# Side-chain substitutions in a minibinder against a DUF6682 family protein

The starting design was a helical minibinder of 81 residues, modelled with its long first helix lying across a DUF6682 family protein from Gammaproteobacteria. All structures and binding outcomes described here were computed, not measured.

Target sequence: MTILASDIITRAQTIVQDTTGVRWPFSEMLQWLNDGQREVAIYKPSATAVNVALTLTQGTLQSIGAGGLALLRVMRNLKTPVTTPRVGTRAARVVDREVLDSQHPSWHDPSVFTYAKEVKHFCFDDVDPTNFYVFPGNDGTGAIEAVISRAPADVVAVGDPNVLTSYRQAISIPDIYSNVLLDYVLFRAYSKDADFAGNGERSSAHYTLFAGSLAAKAQNEAVVNPNVRAKA

Starting binder: HDDDDDDDQQRASRRWLRRLQRRRRADQAALAAYLKRIQRAGGNPSPDEREFLAALRRAPPFGTLRVYLRFARRVRRRESS

Modelled complex:
Amino acid sequence: MTILASDIITRAQTIVQDTTGVRWPFSEMLQWLNDGQREVAIYKPSATAVNVALTLTQGTLQSIGAGGLALLRVMRNLKTPVTTPRVGTRAARVVDREVLDSQHPSWHDPSVFTYAKEVKHFCFDDVDPTNFYVFPGNDGTGAIEAVISRAPADVVAVGDPNVLTSYRQAISIPDIYSNVLLDYVLFRAYSKDADFAGNGERSSAHYTLFAGSLAAKAQNEAVVNPNVRAKA
Amino acid sequence: HDDDDDDDQQRASRRWLRRLQRRRRADQAALAAYLKRIQRAGGNPSPDEREFLAALRRAPPFGTLRVYLRFARRVRRRESS
Repeated sequence: MTILASDIITRAQTIVQDTTGVRWPFSEMLQWLNDGQREVAIYKPSATAVNVALTLTQGTLQSIGAGGLALLRVMRNLKTPVTTPRVGTRAARVVDREVLDSQHPSWHDPSVFTYAKEVKHFCFDDVDPTNFYVFPGNDGTGAIEAVISRAPADVVAVGDPNVLTSYRQAISIPDIYSNVLLDYVLFRAYSKDADFAGNGERSSAHYTLFAGSLAAKAQNEAVVNPNVRAKA
Repeated sequence: HDDDDDDDQQRASRRWLRRLQRRRRADQAALAAYLKRIQRAGGNPSPDEREFLAALRRAPPFGTLRVYLRFARRVRRRESS
């Protein structure tokens, strides 16, 4: 069964006793739902994992591209031009950035290490998970198969924003996160009205449930699953 | 030999994912604790607490995470000094 944004908004409105959206407009609840989807994707990158072909650029520094949140895995090199189905070639090996930095301090310099088409080594970027490095640097003609975490699309209302039926669009992350999203929306709703007695406590409780549910799901997930959305 | 390389890559990817998630869990736990402190302060939050709550309401796409992480780091520094 597909979970709609209106399903989550309805549940939230019922709990806060504002079914007509006077205190918490539907559009504001949707904004918080979209914020919650992004929080889930950042905390649980596997929730929005996709398998992609990445065309490499010249140099050691590479990017997973617009809309990417994190590199999760490099699978293999791809023959160029990339086709459907993809033709894989040699696997790439992960290396520690610190090992490269200490053993080959000039590893970014093409006058010392000539750029190549094929990726032999890669390393994760500890600071910016949307970047990674290849060694030797790429000559700009290579391609790889990778698993990345991609930002979920915002759900957009269609029609009159004051009518609940304008929010009957599917959520952009797996349906198993629907209760997690509800807790996030309630956290934000009670935060907006925290001066009213008990709402500060309710707000903090819902954030605690949100964070706890995400932590539990992360512990139970065994491996990055690049085709999770295909099953849904 | 290809099976050994796949196993190595899979282990490295799991370590990377666990490290990324551990950083996020620590930040979320600190935020949860901070929100409980705000709640225990009753209806009289400090200027920093009001600023944080207001920033959460105004956050643009992905700005929510940036504000959240910056504020969590600030709280940790105070508690560590």

Early in helix 1, binder Asp5 and Arg19 formed salt bridges with target Arg93 and Asp126, while binder Trp16 lay against target Phe124 and the adjoining loop. Further along, binder Leu31, Ala32 and Leu35 gathered around target Tyr207. Helices 2 and 3 added contacts around target Phe187 and Ile42.

Each step altered the working design, the best binder found up to that point. Residues belong to the binder unless assigned to the target.

## 1. Q9M + L17T

Gln9 had touched target Phe122 and hydrogen-bonded to the backbone of target Ala92, and Leu17 had rested on target Pro45. The pair was predicted to be neutral and was not kept. Met9 lay against target Arg73, Arg93, Val94 and Phe122, whereas Thr17 only grazed target Leu72, so gains and losses may have cancelled.

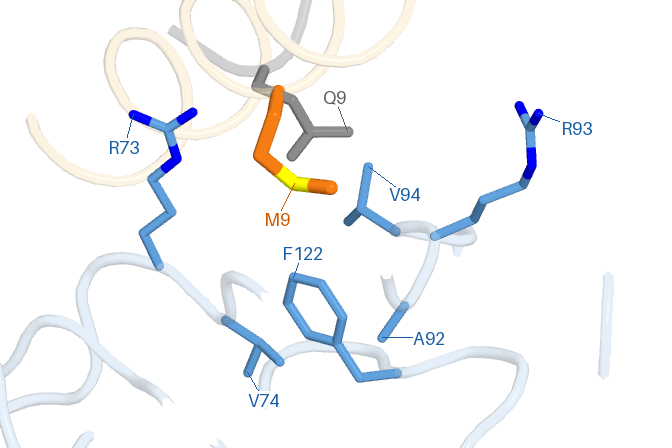
Q9M, with the old side chain in gray, the new in orange, and target residues including Arg93, Val94 and Phe122 in blue. These views use one predicted model apiece and draw its polar contacts as dashes; a bond that most other predictions lack is treated as absent in the text.

## 2. Q9D

Aspartate replaced Gln9 beside target Ala92 and Phe122. Predicted binding was essentially unchanged, and glutamine stayed. Asp9 formed a salt bridge with target Arg93 and a hydrogen bond to the backbone of target Val94, apparently an even trade for the old contacts.

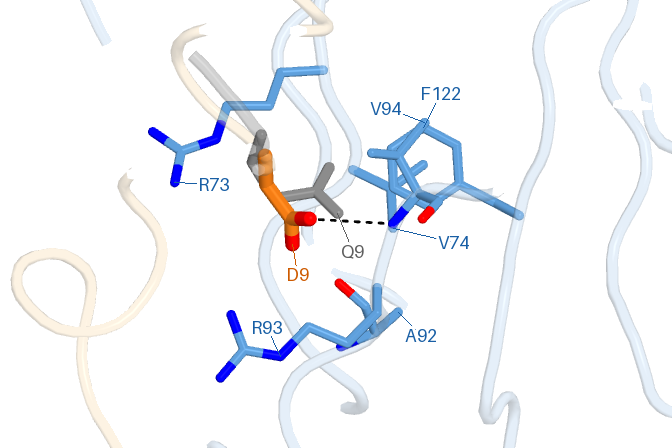
Q9D beside target Ala92, Arg93, Val94 and Phe122.

## 3. A32V + F62T

Ala32 had sat against target Tyr207, and Phe62 against target Arg38 and Ala151. The modelled interface deteriorated, and both substitutions were dropped. No reliable binding geometry emerged, leaving crowding at position 32 and lost aromatic packing at position 62 as possible causes.

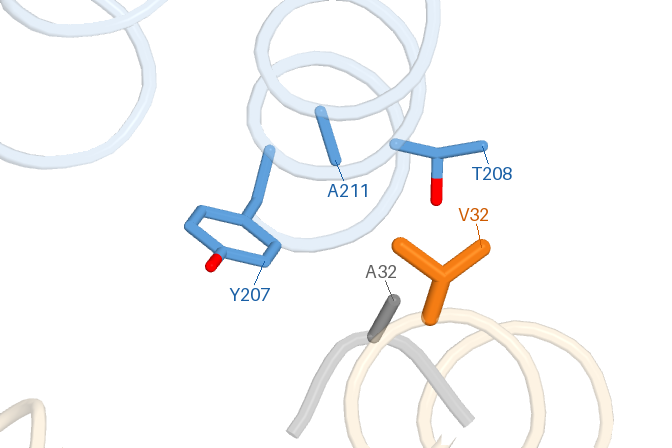
A32V with target Tyr207, Thr208 and Ala211.

## 4. Q39F

Gln39, late in helix 1, had contacted target Gly200 and Glu201. Phenylalanine was predicted to stabilize the complex and entered the working design. Its ring covered target Ala194, Gly200, Ser203 and Ser204, small residues that probably left room for a broad hydrophobic group.

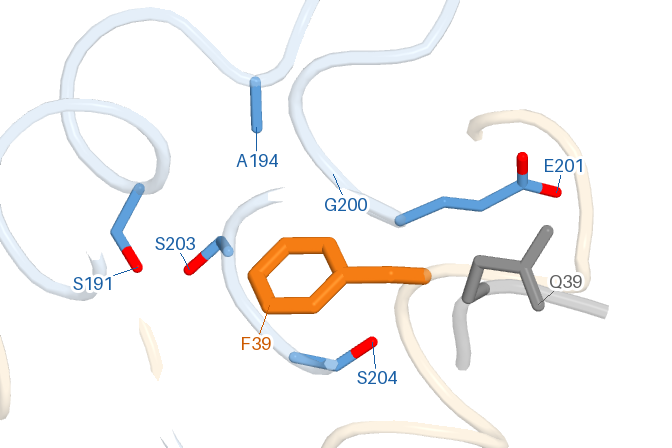
Q39F among target Ala194, Gly200, Ser203 and Ser204.

## 5. D5H + W16A + L56I

Asp5 had paired with target Arg93, and Leu56 had touched target Phe187. Trp16 had spanned target Phe124, Asp125, Asp126 and Pro129 while hydrogen-bonding to the backbone of target Leu71. The combination was predicted to impair binding and was discarded.

His5 exchanged the salt bridge for a hydrogen bond, Ala16 reached only target Phe124, and Ile56 made marginal contact. Loss of the large indole was a plausible cause, although it was not isolated.

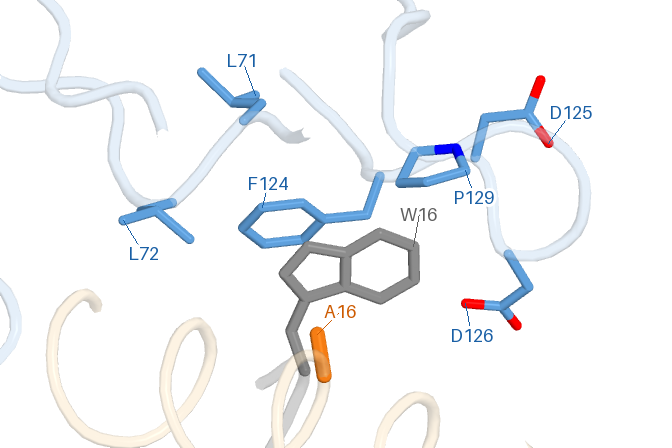
W16A with target Leu71, Phe124, Asp126 and Pro129.

## 6. Q9D

In the working design, Gln9 now lay against target Arg93 and Val94, bonding to the latter's backbone. Aspartate was again predicted to be neutral and was not adopted. It kept that bond and added a salt bridge to target Arg93, whose benefit may have been offset by the cost of desolvating the charges.

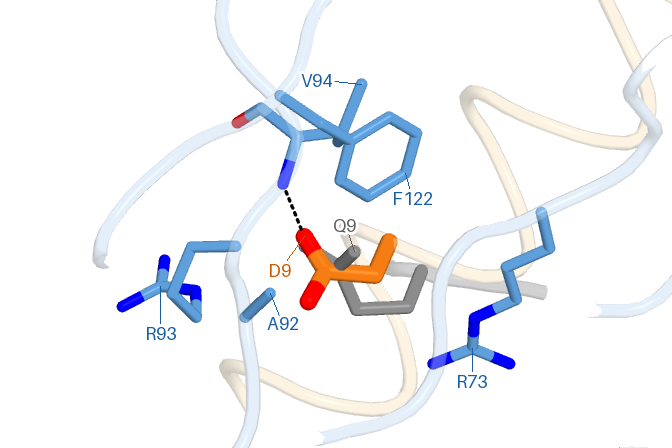
Q9D near target Arg73, Arg93 and Val94.

## 7. Q9D + W16H + Q21E

Gln9 and Trp16 had bonded to the target backbone at Val94 and Leu71, while Gln21 had skimmed the region around target Lys44. The modelled interface held steady, so the working design stood. Both hydrogen bonds survived, His16 still met target Phe124, and Glu21 touched target Pro45. Histidine may have preserved the essential role of tryptophan as an aromatic hydrogen-bond donor, though the other substitutions could have masked a cost.

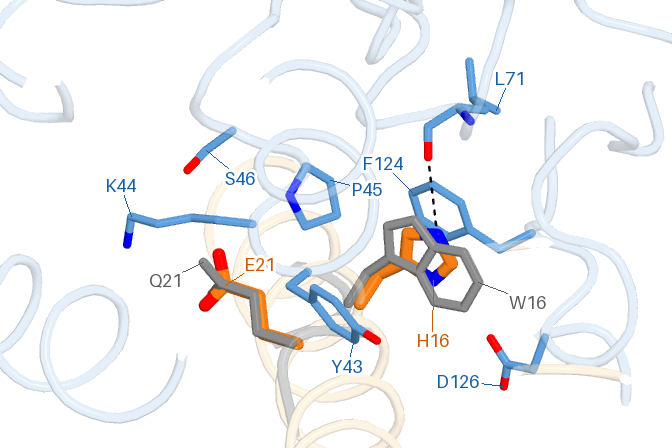
W16H + Q21E with target Lys44, Pro45, Leu71 and Phe124.

## 8. R19F

Arg19 had formed a salt bridge with target Asp126. Phenylalanine made little difference to predicted binding and was not retained. It rested against the same aspartate, suggesting that the charge pair was dispensable or that packing compensated for it.

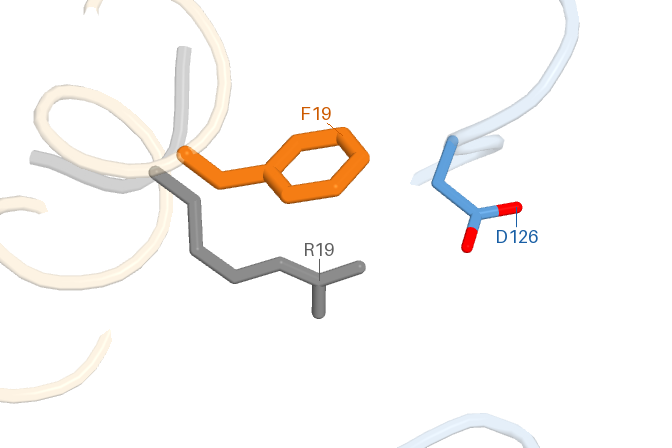
R19F beside target Asp126.

## 9. F62T

Phe62, in the loop before helix 3, had contacted target Arg38, Ile42, Leu69 and Ala151. Its replacement was predicted to be neutral and was set aside. Thr62 merely brushed target Ile42, while Ala59 gained contact with target Gln31. The ring thus seemed dispensable, pointing to A32V as the likelier liability in step 3, albeit in a different background.

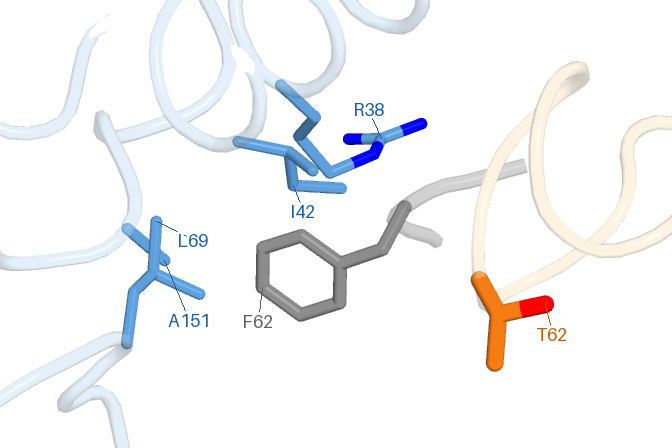
F62T with target Arg38, Ile42, Leu69 and Ala151.

## 10. R24Y + L31M + L56I

Arg24 had lain on target Ile42 and Tyr43, Leu31 on target Tyr207, and Leu56 on target Phe187. The modelled interface improved, and all three substitutions were carried forward.

Tyr24 and Ile56 kept their predecessors' partners, while Met31 reached both target Phe187 and Tyr207. Tyrosine may have suited its largely nonpolar patch better than arginine, and flexible methionine may have fitted between the two rings, but the contributions could not be separated.

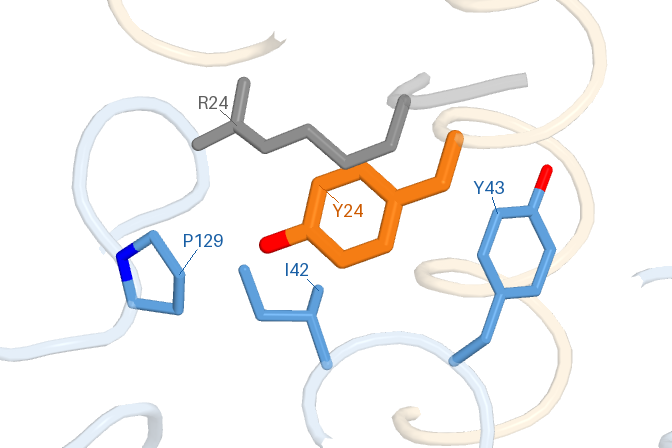
R24Y with target Ile42, Tyr43 and Pro129.

## 11. A32I

Ala32 had presented only a methyl group to target Tyr207. Isoleucine was predicted to be deleterious and was rejected, even though it touched both target Tyr207 and Thr208. A branched side chain probably hindered the close approach of the two helices, consistent with step 3.

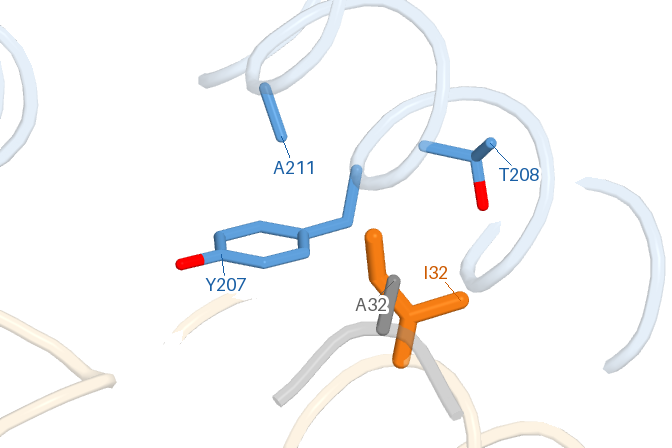
A32I facing target Tyr207, Thr208 and Ala211.

## 12. R19M + A32W

Arg19 had paired with target Asp126, and Ala32 had faced target Tyr207. These substitutions were predicted to destabilize the complex severely, and neither was kept. The binder could not be placed with confidence. Since position 19 had tolerated phenylalanine, the bulk of Trp32 was the more likely cause.

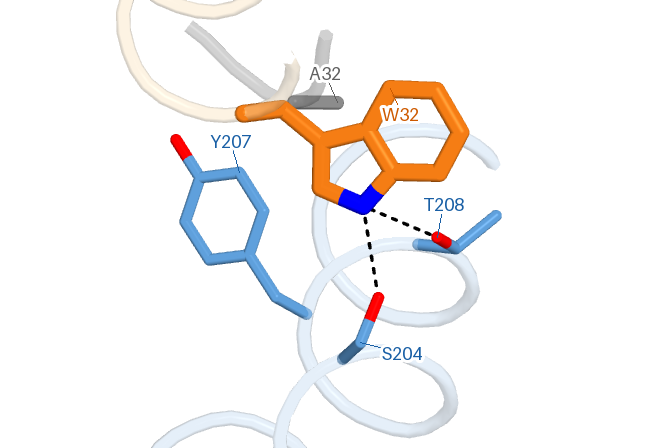
A32W with target Ser204, Tyr207 and Thr208.

## 13. R66K

Arg66, in helix 3, had made no lasting contact with the target. The exchange was predicted to be neutral, and arginine remained. Lysine likewise found no steady partner and preserved the charge, which probably explained the indifference.

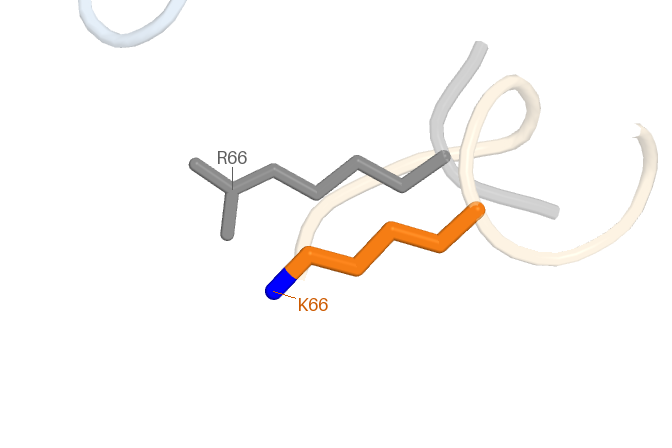
R66K, with the old binder superimposed on the new pose and no target residue near enough to draw.

## 14. L53S

Leu53, in helix 2, had only grazed target Ser191. With serine, the modelled interface deteriorated sharply, so leucine was retained. No dependable pose emerged, and the slight original contact could not explain the loss. Leu53 may instead have supported the packing of the binder's own helices.

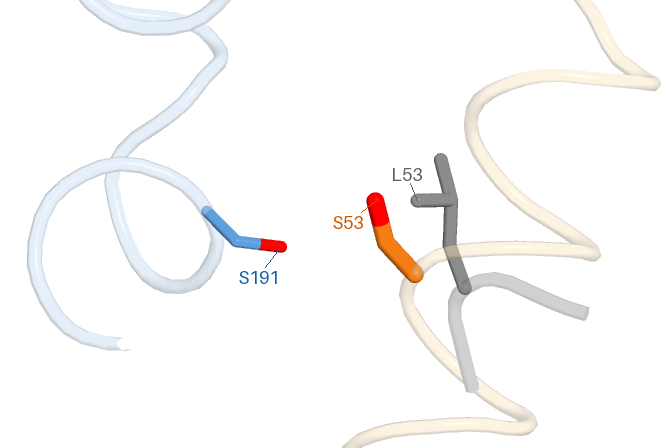
L53S near target Ser191, with the variant superimposed on the earlier design's pose.

## 15. Q21E + Q28G

Gln21 had lightly touched target Tyr43 and Ala218, and Gln28 had leaned on target Tyr43 and Ala211. Predicted to improve binding, the pair joined the working design.

Glu21 formed a salt bridge with target Lys44, Gly28 made only faint contacts, and Leu20 and Leu65 gained contact with target Pro45 and Tyr43, respectively. Charge pairing, reduced bulk or both may have helped. Q21E had also appeared in the neutral step 7, without this bridge, so any benefit probably depended on context.

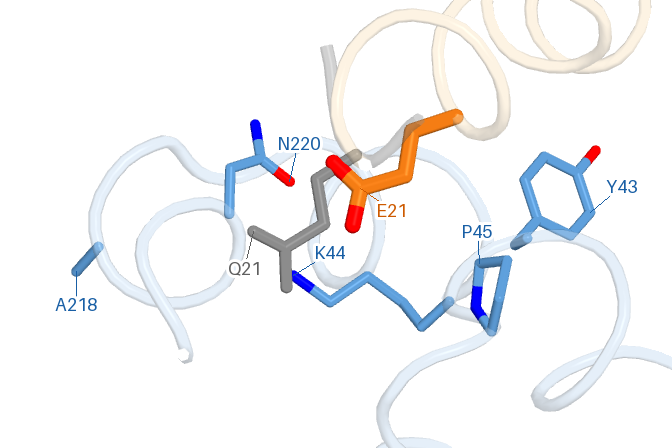
Q21E with target Tyr43, Lys44, Pro45 and Ala218.

## 16. R15M + L17F + F39V

Arg15 had lacked a steady target partner, Leu17 had touched target Pro45 and Ser46, and Phe39 had covered target Ala194, Gly200 and Ser203. The set was predicted to be strongly deleterious and was abandoned. No trustworthy arrangement of the complex was found. Removing the ring gained in step 4 probably contributed, although crowding by Phe17 or an effect of Met15 remained possible.

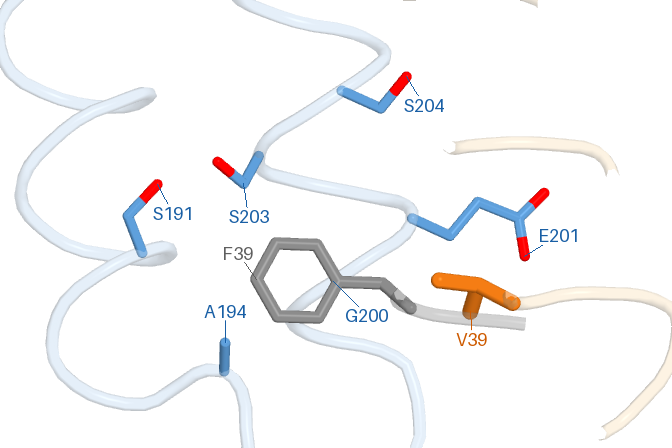
F39V among target Ala194, Gly200 and Ser203.

## 17. G63S

Gly63, in the loop before helix 3, had hydrogen-bonded through its backbone to target Glu39. Serine was predicted to be beneficial and was adopted. It scarcely touched target Glu39 and Ile42, but new hydrogen bonds linked the Phe62 backbone to target Arg38, and binder Arg57 to the backbone of target Ser191. Being less flexible than glycine, serine may have steadied the loop.

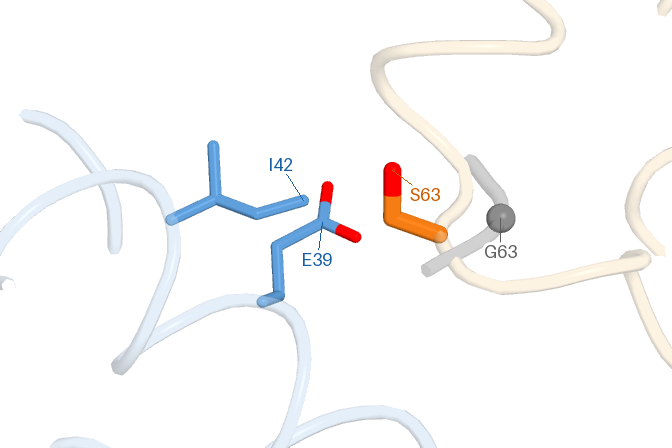
G63S beside target Glu39 and Ile42.

## 18. S13A + R25A + A54R

Ser13 had contacted target Arg73 and Arg25 had reached target Ala215, whereas Ala54 had no stable target contact. Together, the substitutions were predicted to impair binding greatly, and none was kept. No new side chain engaged the target steadily, and Trp16, Leu17 and Ala32 lost contact with target Leu72, Ser46 and Thr208, respectively. Helix 1 may have loosened, but no single substitution could be blamed.

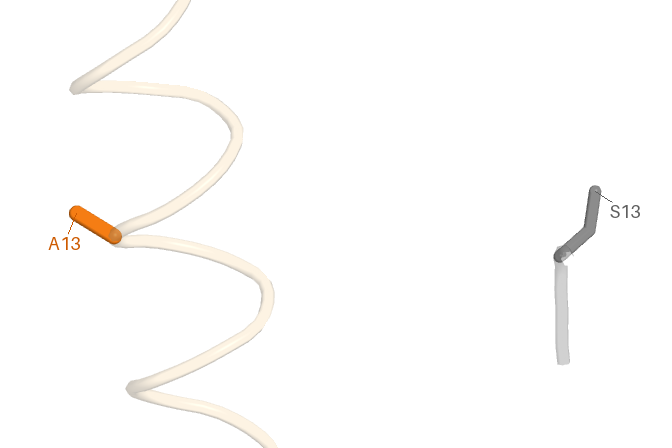
S13A, with the old binder superimposed on the new pose and no target residue within drawing range.

## The resulting design

The best design overall came from step 17 and carried Q21E + R24Y + Q28G + L31M + Q39F + L56I + G63S. Its interface was modelled with confidence, and its predicted binding was far better than that of the starting design.

Final binder: HDDDDDDDQQRASRRWLRRLERRYRADGAAMAAYLKRIFRAGGNPSPDEREFLAAIRRAPPFSTLRVYLRFARRVRRRESS

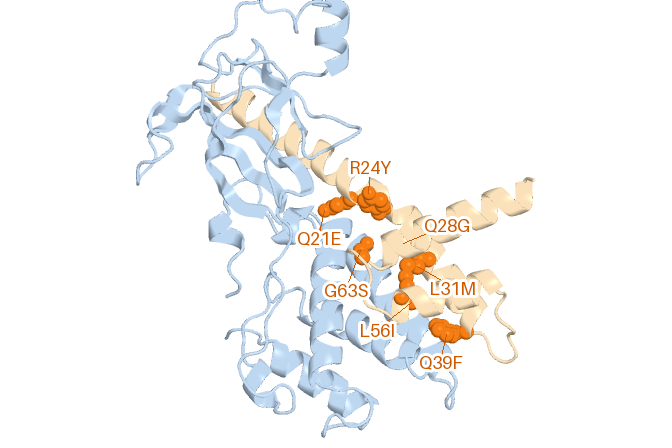
The final complex, with the target in pale blue, the binder in pale orange, and side chains that differ from the start as orange spheres.

## What the target asks of a binder

The predictions favored a close fit between helix 1 and the target surface around Phe187 and Tyr207. The clearest preferences were an aromatic ring at binder position 39, over small target residues, and a small alanine at position 32. Met31, Leu35 and Ile56 completed this hydrophobic patch.

Around target Ile42, Tyr43 and Lys44, the models favored tyrosine at binder position 24, glutamate at 21 and glycine at 28, each supported only in combination. Serine was preferred to glycine at loop position 63. Near target Leu71 and Phe124, binder position 16 appeared to need an aromatic hydrogen-bond donor.

Positions 9, 19, 62 and 66 tolerated the single substitutions tried, without predicted gain. The predictions argued against enlarging Ala32 or replacing Leu53 with a small polar residue and, less directly, against removing the rings at positions 16 and 39 or combining S13A + R25A + A54R.